# A nanobody interface with a HicB family antitoxin

The target is the HicB family antitoxin of a toxin-antitoxin system from Lentilactobacillus.

Target sequence: MKRQKNIVIYPAVFDPDVGGINVTFPDVPEAITFGKNDNDAAYYANDVLGLVLANRKNLPKSSTVKDIKLTDGQYVVMIAVDLDEAKKKIKSPTVRKNTTIPADLDEKAREAGINFSEVLTEALKDKLDE

Starting nanobody, numbered sequentially along the chain: DVQLVESGGGLVQAGGSLRLSCAASGFTSSYANAYWGRQAPGKGREWVSDIGFYGGRKYYASSVKGRFTISRDNAKNTLYLQMNNLKPEDTALYYCVKPDLSGGKIVRVWGQGTQVTVSS

Folding the sequences together gives this model.
Amino acid sequence: MKRQKNIVIYPAVFDPDVGGINVTFPDVPEAITFGKNDNDAAYYANDVLGLVLANRKNLPKSSTVKDIKLTDGQYVVMIAVDLDEAKKKIKSPTVRKNTTIPADLDEKAREAGINFSEVLTEALKDKLDE
Amino acid sequence: DVQLVESGGGLVQAGGSLRLSCAASGFTSSYANAYWGRQAPGKGREWVSDIGFYGGRKYYASSVKGRFTISRDNAKNTLYLQMNNLKPEDTALYYCVKPDLSGGKIVRVWGQGTQVTVSS
């Protein structure tokens, strides 16, 4: 049995244009983003909302959807964010790891300009389903 | 003034590498995601890669996945694209895009781009 999570919900205005969907929050002007499509835009909307709000002492009031003025083509999407999870994302320290890889792979990767730490991090995230 | 300035393009042999940079200045918010696009001659614009603020959320078009790596340095307000194992079909004008607010309305700000030309 867990305490209720620290979830806040704010309306986002999705504004499609050529090449994507622009996202703003009437109540959180610092939270702006965009995405390729609705799902991508919603994904980044959650990310940016959490980033802006995670360490804020006083949270803004959430607007009523019916009071939000829209222009042609715009629509509202309600975005929920877990502020405790957002705080965790902000605090992502790094550690040093010593490892070995095949010498021919090392040479090819260096010649290709590959960043080993970035590749290792991305591979671990994929394995952990993050 | 809001500005995005790309650099790092040039002529490179197939199989080679380039690292593009995009320096941002004058933006109202630094928290937004950003992306690299490209436009080959006579073709439409293509969304190549995007990245969220802390670099944990990244997208790559299938045509570049495994070869290109997006990153950002938030202290320098700079977005990067490491392009490895370049192919002639990667030849394009590469540009970065970030959202900003102007007069209470979101706009997507575009850089002028940096040319990448890959010879066979």

Every structure here is predicted, and every binding outcome is inferred from those structures, with nothing measured.

## CDR2 and the aromatic contacts

The first step puts aspartate in place of Gly56 in the binder's CDR2 and threonine in place of Asp100 in CDR3. The old residues only graze the target, at Lys125 and Ile32 respectively. Together, the substitutions are expected to enhance affinity, and this variant becomes the reference, the design that a new step builds on and is compared with.

Asp56 forms a salt bridge with target Lys89, while Thr100 stays at the margin of target Ile32. The new charge pair is a plausible cause, but this step cannot separate the two changes.

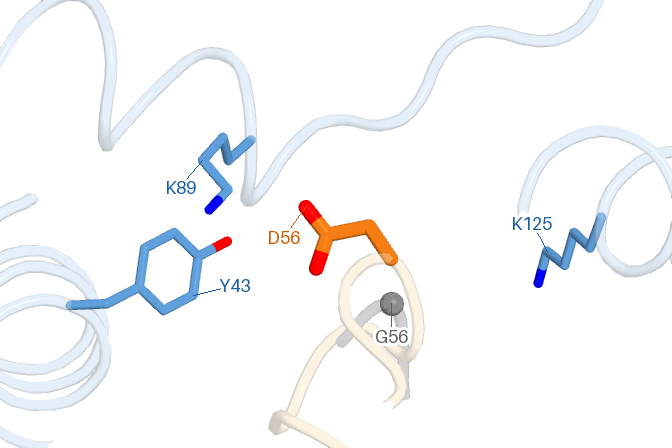
Aspartate (orange) in place of binder Gly56 (gray), with target Tyr43, Lys89 and Lys125 in blue. In every panel, a dashed line is a polar contact in that particular model; the discussion ignores those that don't recur across predictions.

Next comes phenylalanine in place of Tyr35, a CDR1 residue that rests against target Phe34. Predicted binding is essentially unchanged, so the reference keeps tyrosine. Phenylalanine meets the same target ring, which suggests that the hydroxyl adds little.

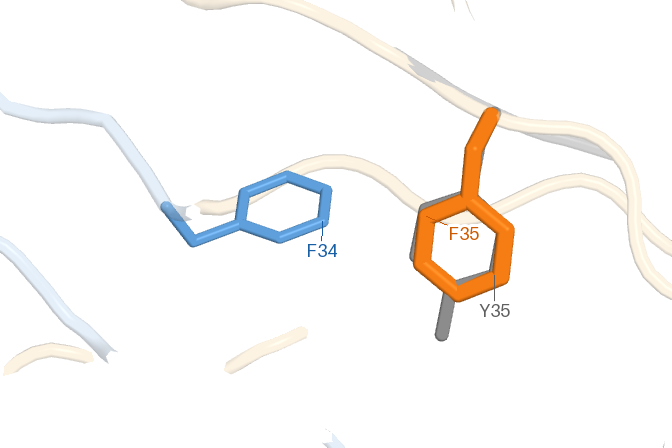
Phenylalanine in place of binder Tyr35, beside target Phe34.

## CDR3 and the edge of CDR1

In CDR3, Ile106 lies against Asn22 and Thr24 on a target strand. With valine in place of Ile106, the nanobody is expected to be a stronger binder, and the substitution is carried forward.

Val106 keeps both contacts, also packs against target Ile32, and makes a backbone hydrogen bond to target Asn22. Next door, binder Lys105 gains a salt bridge with target Asp15. The benefit may come from the way this stretch of loop settles against the strands, more than from side-chain size itself.

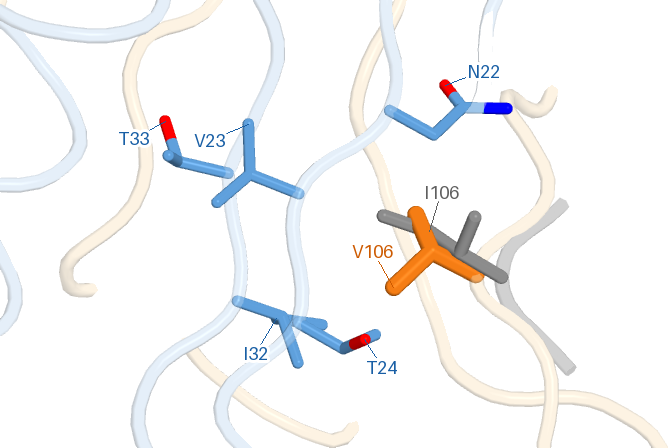
Valine in place of binder Ile106, with target Asn22, Thr24 and Ile32.

Leu101, in the same binder loop, contacts target Ile32 and Ala112. Phenylalanine in place of Leu101 is expected to leave affinity about where it is, and leucine stays. The ring only brushes Ile32, and the bridge from binder Lys105 to target Asp15 disappears. These contacts do not explain why the change carries no clear cost.

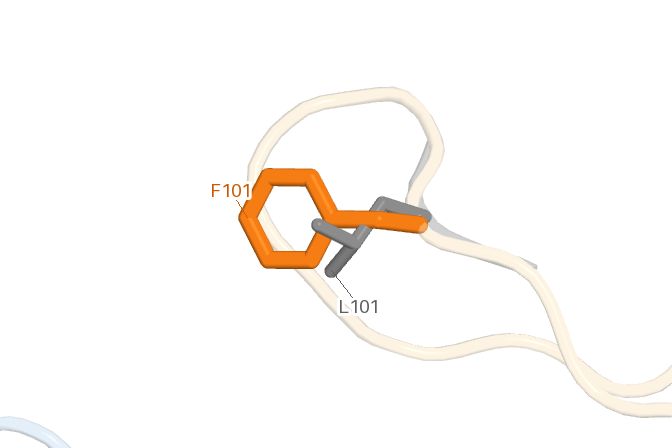
Phenylalanine in place of Leu101 in the binder.

The following step tries leucine in place of Thr28, a CDR1 residue touching target Ala112. This is predicted to diminish binding, so threonine is retained. Leu28 finds no consistent partner, and binder Trp47 loses its packing with target Gly35, although binder Arg57 is also no longer near the like charge of target Lys36. A small polar residue may suit this edge better than a larger hydrophobic one, and the distant changes suggest a shift in how the nanobody sits.

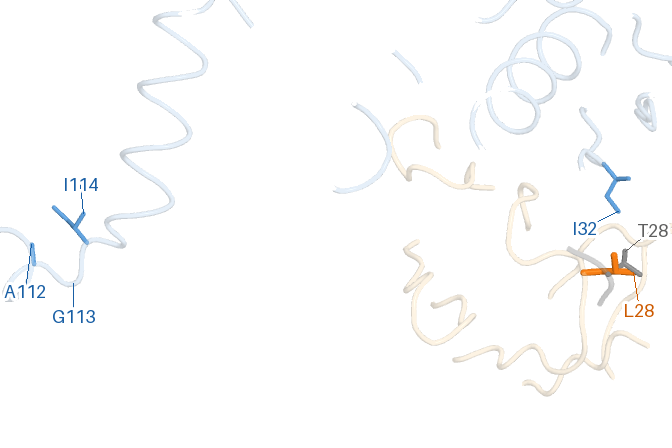
Leucine in place of binder Thr28, with target Ile32, Ala112, Gly113 and Ile114.

## CDR2 and the helix bearing target Tyr44

Binder Asp50 forms a salt bridge with target Lys36 and a hydrogen bond with target Tyr44, while lying near the like charge of target Asp40. Serine in place of Asp50 is expected to reduce affinity and is not kept.

Ser50 still hydrogen-bonds to Tyr44 and packs against it, but a neutral side chain cannot replace the salt bridge. Contacts rearrange along CDR2, with binder Arg57 losing a bridge to target Asp40 and gaining a hydrogen bond to the backbone of target Tyr43. Pairing with the target's lysine probably outweighs the repulsion that aspartate meets here.

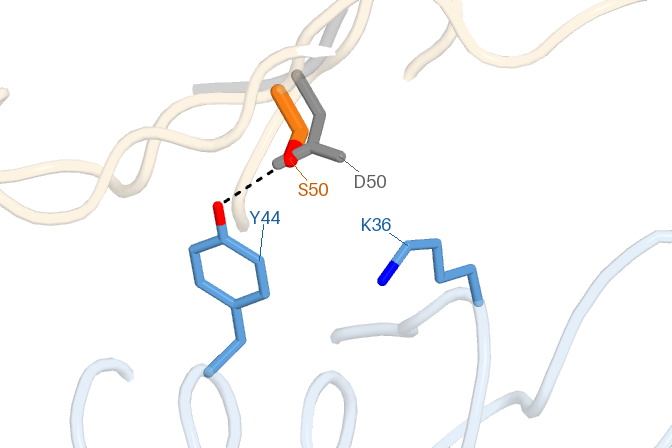
Serine in place of binder Asp50, with target Lys36 and Tyr44.

Nearby, binder Gly52 makes only glancing contact with target Tyr44. Asparagine in place of Gly52 is predicted to boost binding, and the reference now includes it.

Asn52 packs against target Tyr44 and Asp47 and hydrogen-bonds to the latter. An amide can donate a hydrogen bond to a carboxylate without adding charge, and here it probably fills space that glycine leaves empty. The predicted gain comes even though binder Asp56 now lies close to that same acidic residue.

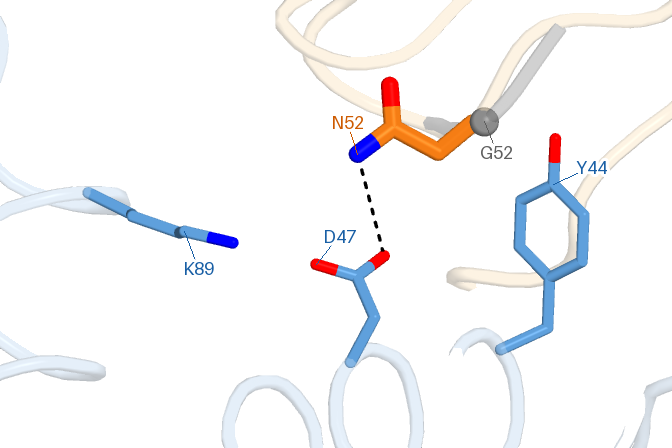
Asparagine in place of binder Gly52, with target Tyr44, Asp47 and Lys89.

## The hydrophobic patches at target Ile32 and Leu51

One step combines lysine in place of Ser30 in CDR1 with aspartate in place of Thr100 in CDR3. Both old residues scarcely reach target Ile32. The variant is expected to bind about as well as the reference, which stands.

Lys30 skims target Glu30 and Val48, Asp100 remains peripheral, and binder Pro99 loses its packing with target Ile32. Since the original aspartate returns without evident cost, Asp56 looks the likelier source of the first step's gain, though the accompanying lysine prevents a clean comparison.

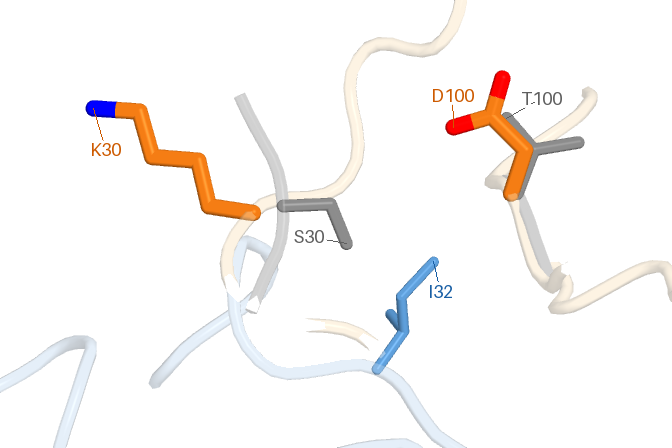
Lysine in place of binder Ser30 and aspartate in place of binder Thr100, with target Ile32.

Binder Tyr31 covers Leu51 and Val52 on the target helix, while binder Val106 sits against target Asn22, Thr24 and Ile32. With isoleucine in place of Tyr31 and leucine in place of Val106, little change in affinity is expected, and neither is adopted.

Ile31 packs against target Val48 and Leu51, and Leu106 keeps valine's packing partners. Both sites seem to accept another hydrophobic shape. Leucine is as large as isoleucine, so smaller size alone is unlikely to explain valine's earlier advantage.

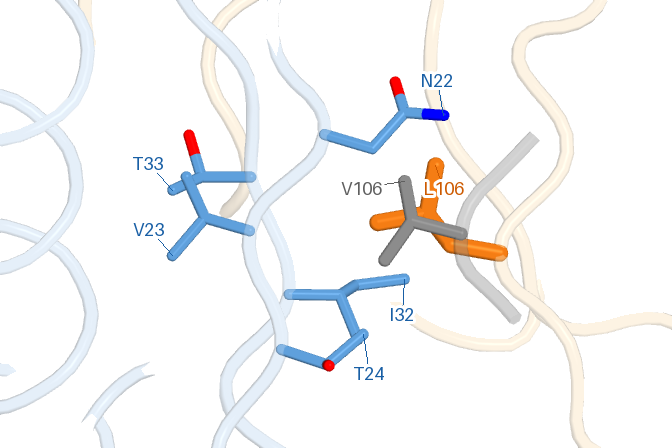
Leucine in place of binder Val106, with target Asn22, Thr24 and Ile32.

In CDR2, Tyr54 spans target Leu51, Lys89 and Ile90. Leucine in place of Tyr54 is predicted to neither boost nor diminish binding appreciably, and the reference is unchanged. Leu54 holds on to the first two partners but no longer packs against Ile90, suggesting that the ring and its extra reach are dispensable.

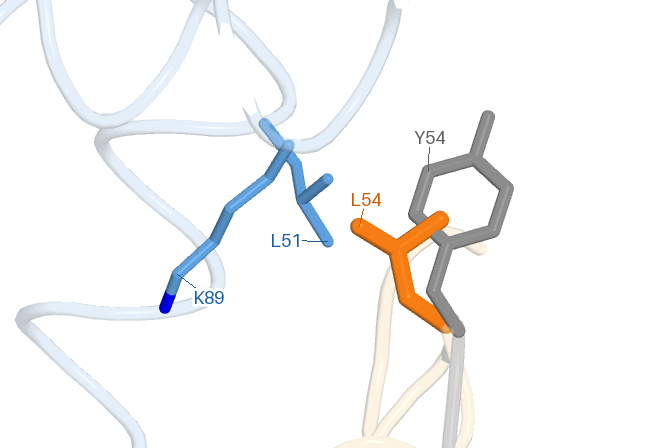
Leucine in place of binder Tyr54, with target Leu51 and Lys89.

The next variant has aspartate in place of Tyr54 and glutamine in place of Val106. It thus alters both the contact with target Leu51, Lys89 and Ile90 and the contact with target Asn22, Thr24 and Ile32. It is expected to be a weaker binder and is set aside.

Asp54 hardly reaches target Leu51 or Lys89 and forms no salt bridge. Gln106 gains a hydrogen bond to the backbone of target Thr33 but gives up packing with target Ile32. Lost hydrophobic contact at either site, or both, could be responsible.

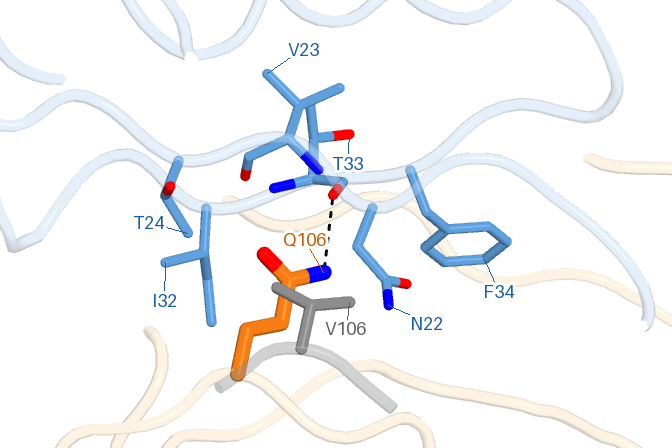
Glutamine in place of binder Val106, with target Asn22, Thr24, Ile32 and Thr33.

Glutamine in place of Tyr54 is then tried alone, again facing target Leu51, Lys89 and Ile90. Expected affinity stays about level, and tyrosine remains. Gln54 packs against Leu51 and hydrogen-bonds to the backbone of Lys89. A polar residue appears acceptable here when it can still reach the target's leucine.

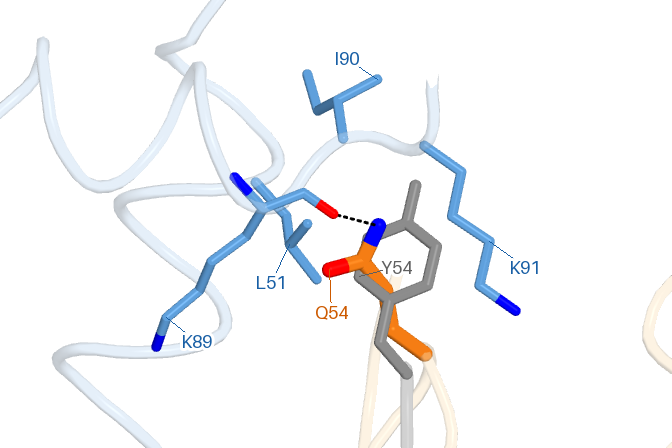
Glutamine in place of binder Tyr54, with target Leu51, Lys89, Ile90 and Lys91.

Another CDR2 step pairs valine in place of Ile51 with phenylalanine in place of Tyr54. The isoleucine only grazes target Tyr44, whereas the tyrosine lies against target Leu51, Lys89 and Ile90. The result is expected to be a comparable binder and is not carried forward. Val51 is just as marginal, and Phe54 preserves the ring's contacts, consistent with a minor role for the hydroxyl.

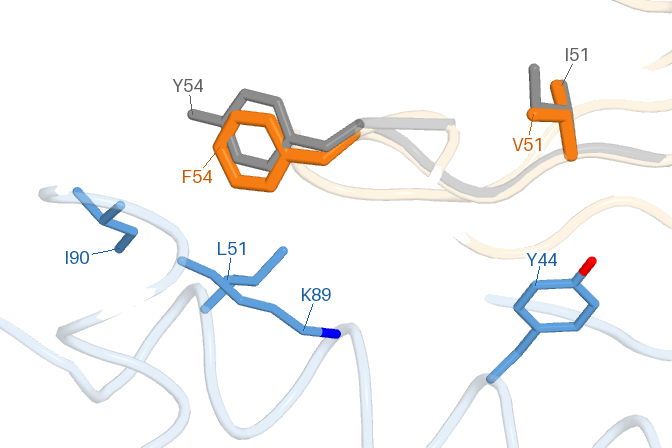
Valine in place of binder Ile51 and phenylalanine in place of binder Tyr54, with target Tyr44, Leu51, Lys89 and Ile90.

## CDR1 between strand and helix

Binder Asn33 hydrogen-bonds to target Thr33 and to the backbone of target Phe34, and packs against target Phe34 and Tyr44. This step puts glutamine in place of Asn33, together with isoleucine in place of Tyr31, which covers target Leu51 and Val52. The pair is expected to reduce affinity sharply, and the reference keeps both old residues.

Gln33 retains the packing and the backbone bond but loses the bond to target Thr33, and Ile31 has no stable contact. In CDR2, Asp50 stops packing against target Tyr44, and Asp56 loses its bridge to target Lys89. Glutamine's extra methylene may disturb a closely fitted site and displace the neighboring loops.

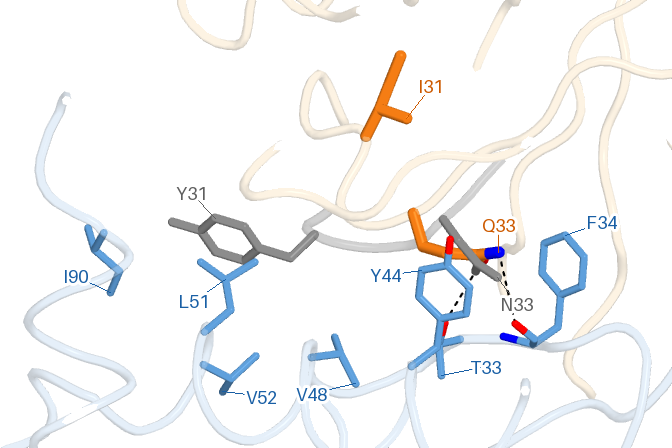
Glutamine in place of binder Asn33 and isoleucine in place of binder Tyr31, with target Thr33, Phe34, Tyr44, Leu51 and Val52.

Isoleucine in place of Tyr31 is now tested by itself, replacing the ring that lies over target Leu51 and Val52. Binding is predicted to hold steady, and the reference stays as it is. Ile31 again finds target Val48 and Leu51, apparently a fair exchange. The preceding large loss therefore points to Gln33, either alone or in combination with Ile31.

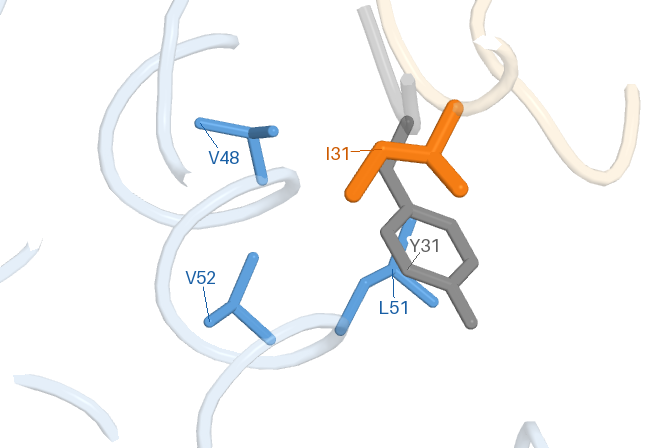
Isoleucine in place of binder Tyr31, with target Val48, Leu51 and Val52.

## The strand and helix flanks

Arg108 in CDR3 forms a salt bridge with target Asp17, hydrogen-bonds to target Asn22, and lies against target Gly19 and Phe34. With methionine in place of Arg108, the nanobody is expected to be a much weaker binder, so arginine stays.

Met108 packs against target Asn22 and Phe34 but makes neither polar interaction. Binder Trp47, Tyr59 and Pro99 also lose their packing with target Phe34, Lys36 and Ile32, respectively. Methionine can imitate arginine's aliphatic stem but lacks the charged tip, which probably helps hold the wider interface in position.

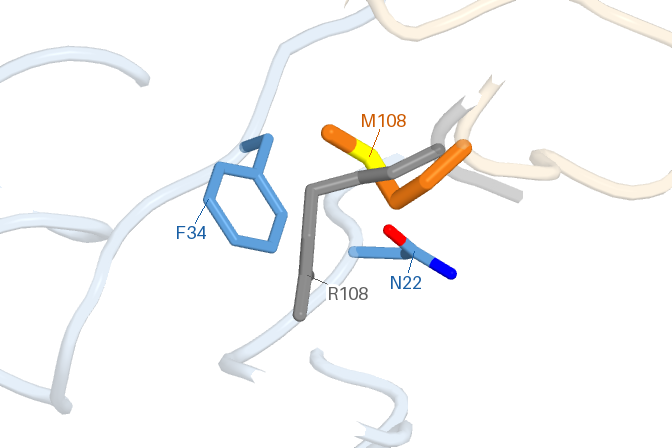
Methionine in place of binder Arg108, with target Asn22 and Phe34.

On the helix side, Phe53 of CDR2 leans on target Leu51. Histidine in place of Phe53 is expected to have little effect on affinity and is not adopted. His53 keeps the same contact, so a smaller, more polar ring seems sufficient.

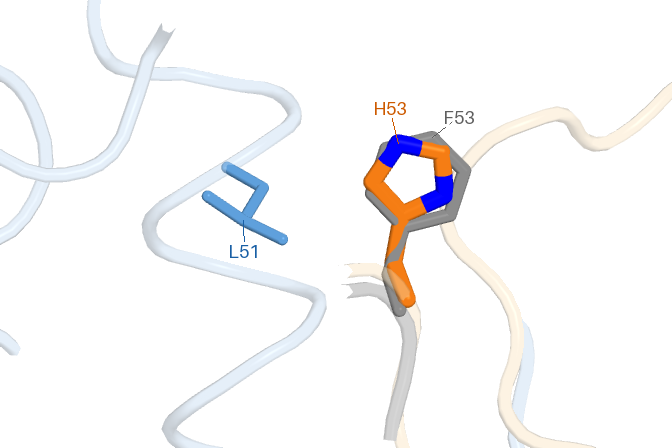
Histidine in place of binder Phe53, beside target Leu51.

## The whole interface

The best design overall has asparagine in place of Gly52, aspartate in place of Gly56, threonine in place of Asp100 and valine in place of Ile106. It is expected to be a far stronger binder than the starting nanobody, and its interface is predicted with confidence.

Final sequence: DVQLVESGGGLVQAGGSLRLSCAASGFTSSYANAYWGRQAPGKGREWVSDINFYGDRKYYASSVKGRFTISRDNAKNTLYLQMNNLKPEDTALYYCVKPTLSGGKVVRVWGQGTQVTVSS

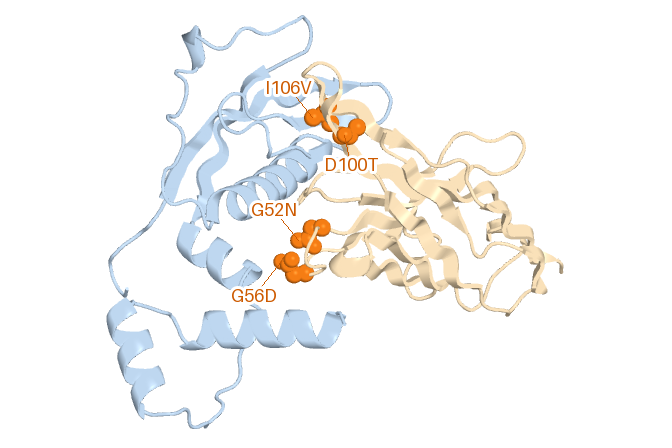
The final complex, with the target in pale blue, the binder in pale orange and the side chains that differ from the start as orange spheres.

The predictions favor a binder that surrounds target Phe34 and Tyr44 with well-placed polar groups. On the binder, that means arginine at 108 for target Asp17 and Asn22, aspartate at 50 for target Lys36, and asparagine at 52 for target Asp47. Paired substitutions also support, less directly, asparagine at 33 for target Thr33 and aspartate at 56 for target Lys89.

The packing positions appear more forgiving. Binder position 106 suits valine or leucine, and 35 takes either tyrosine or phenylalanine. Positions 31, 53 and 54 accept varied side chains that maintain contact with target Leu51.

The predictions argue against removing the charge at binder position 108 or 50, against leucine at 28, and against combining aspartate at 54 with glutamine at 106. Lengthening the amide at 33 is probably best avoided as well.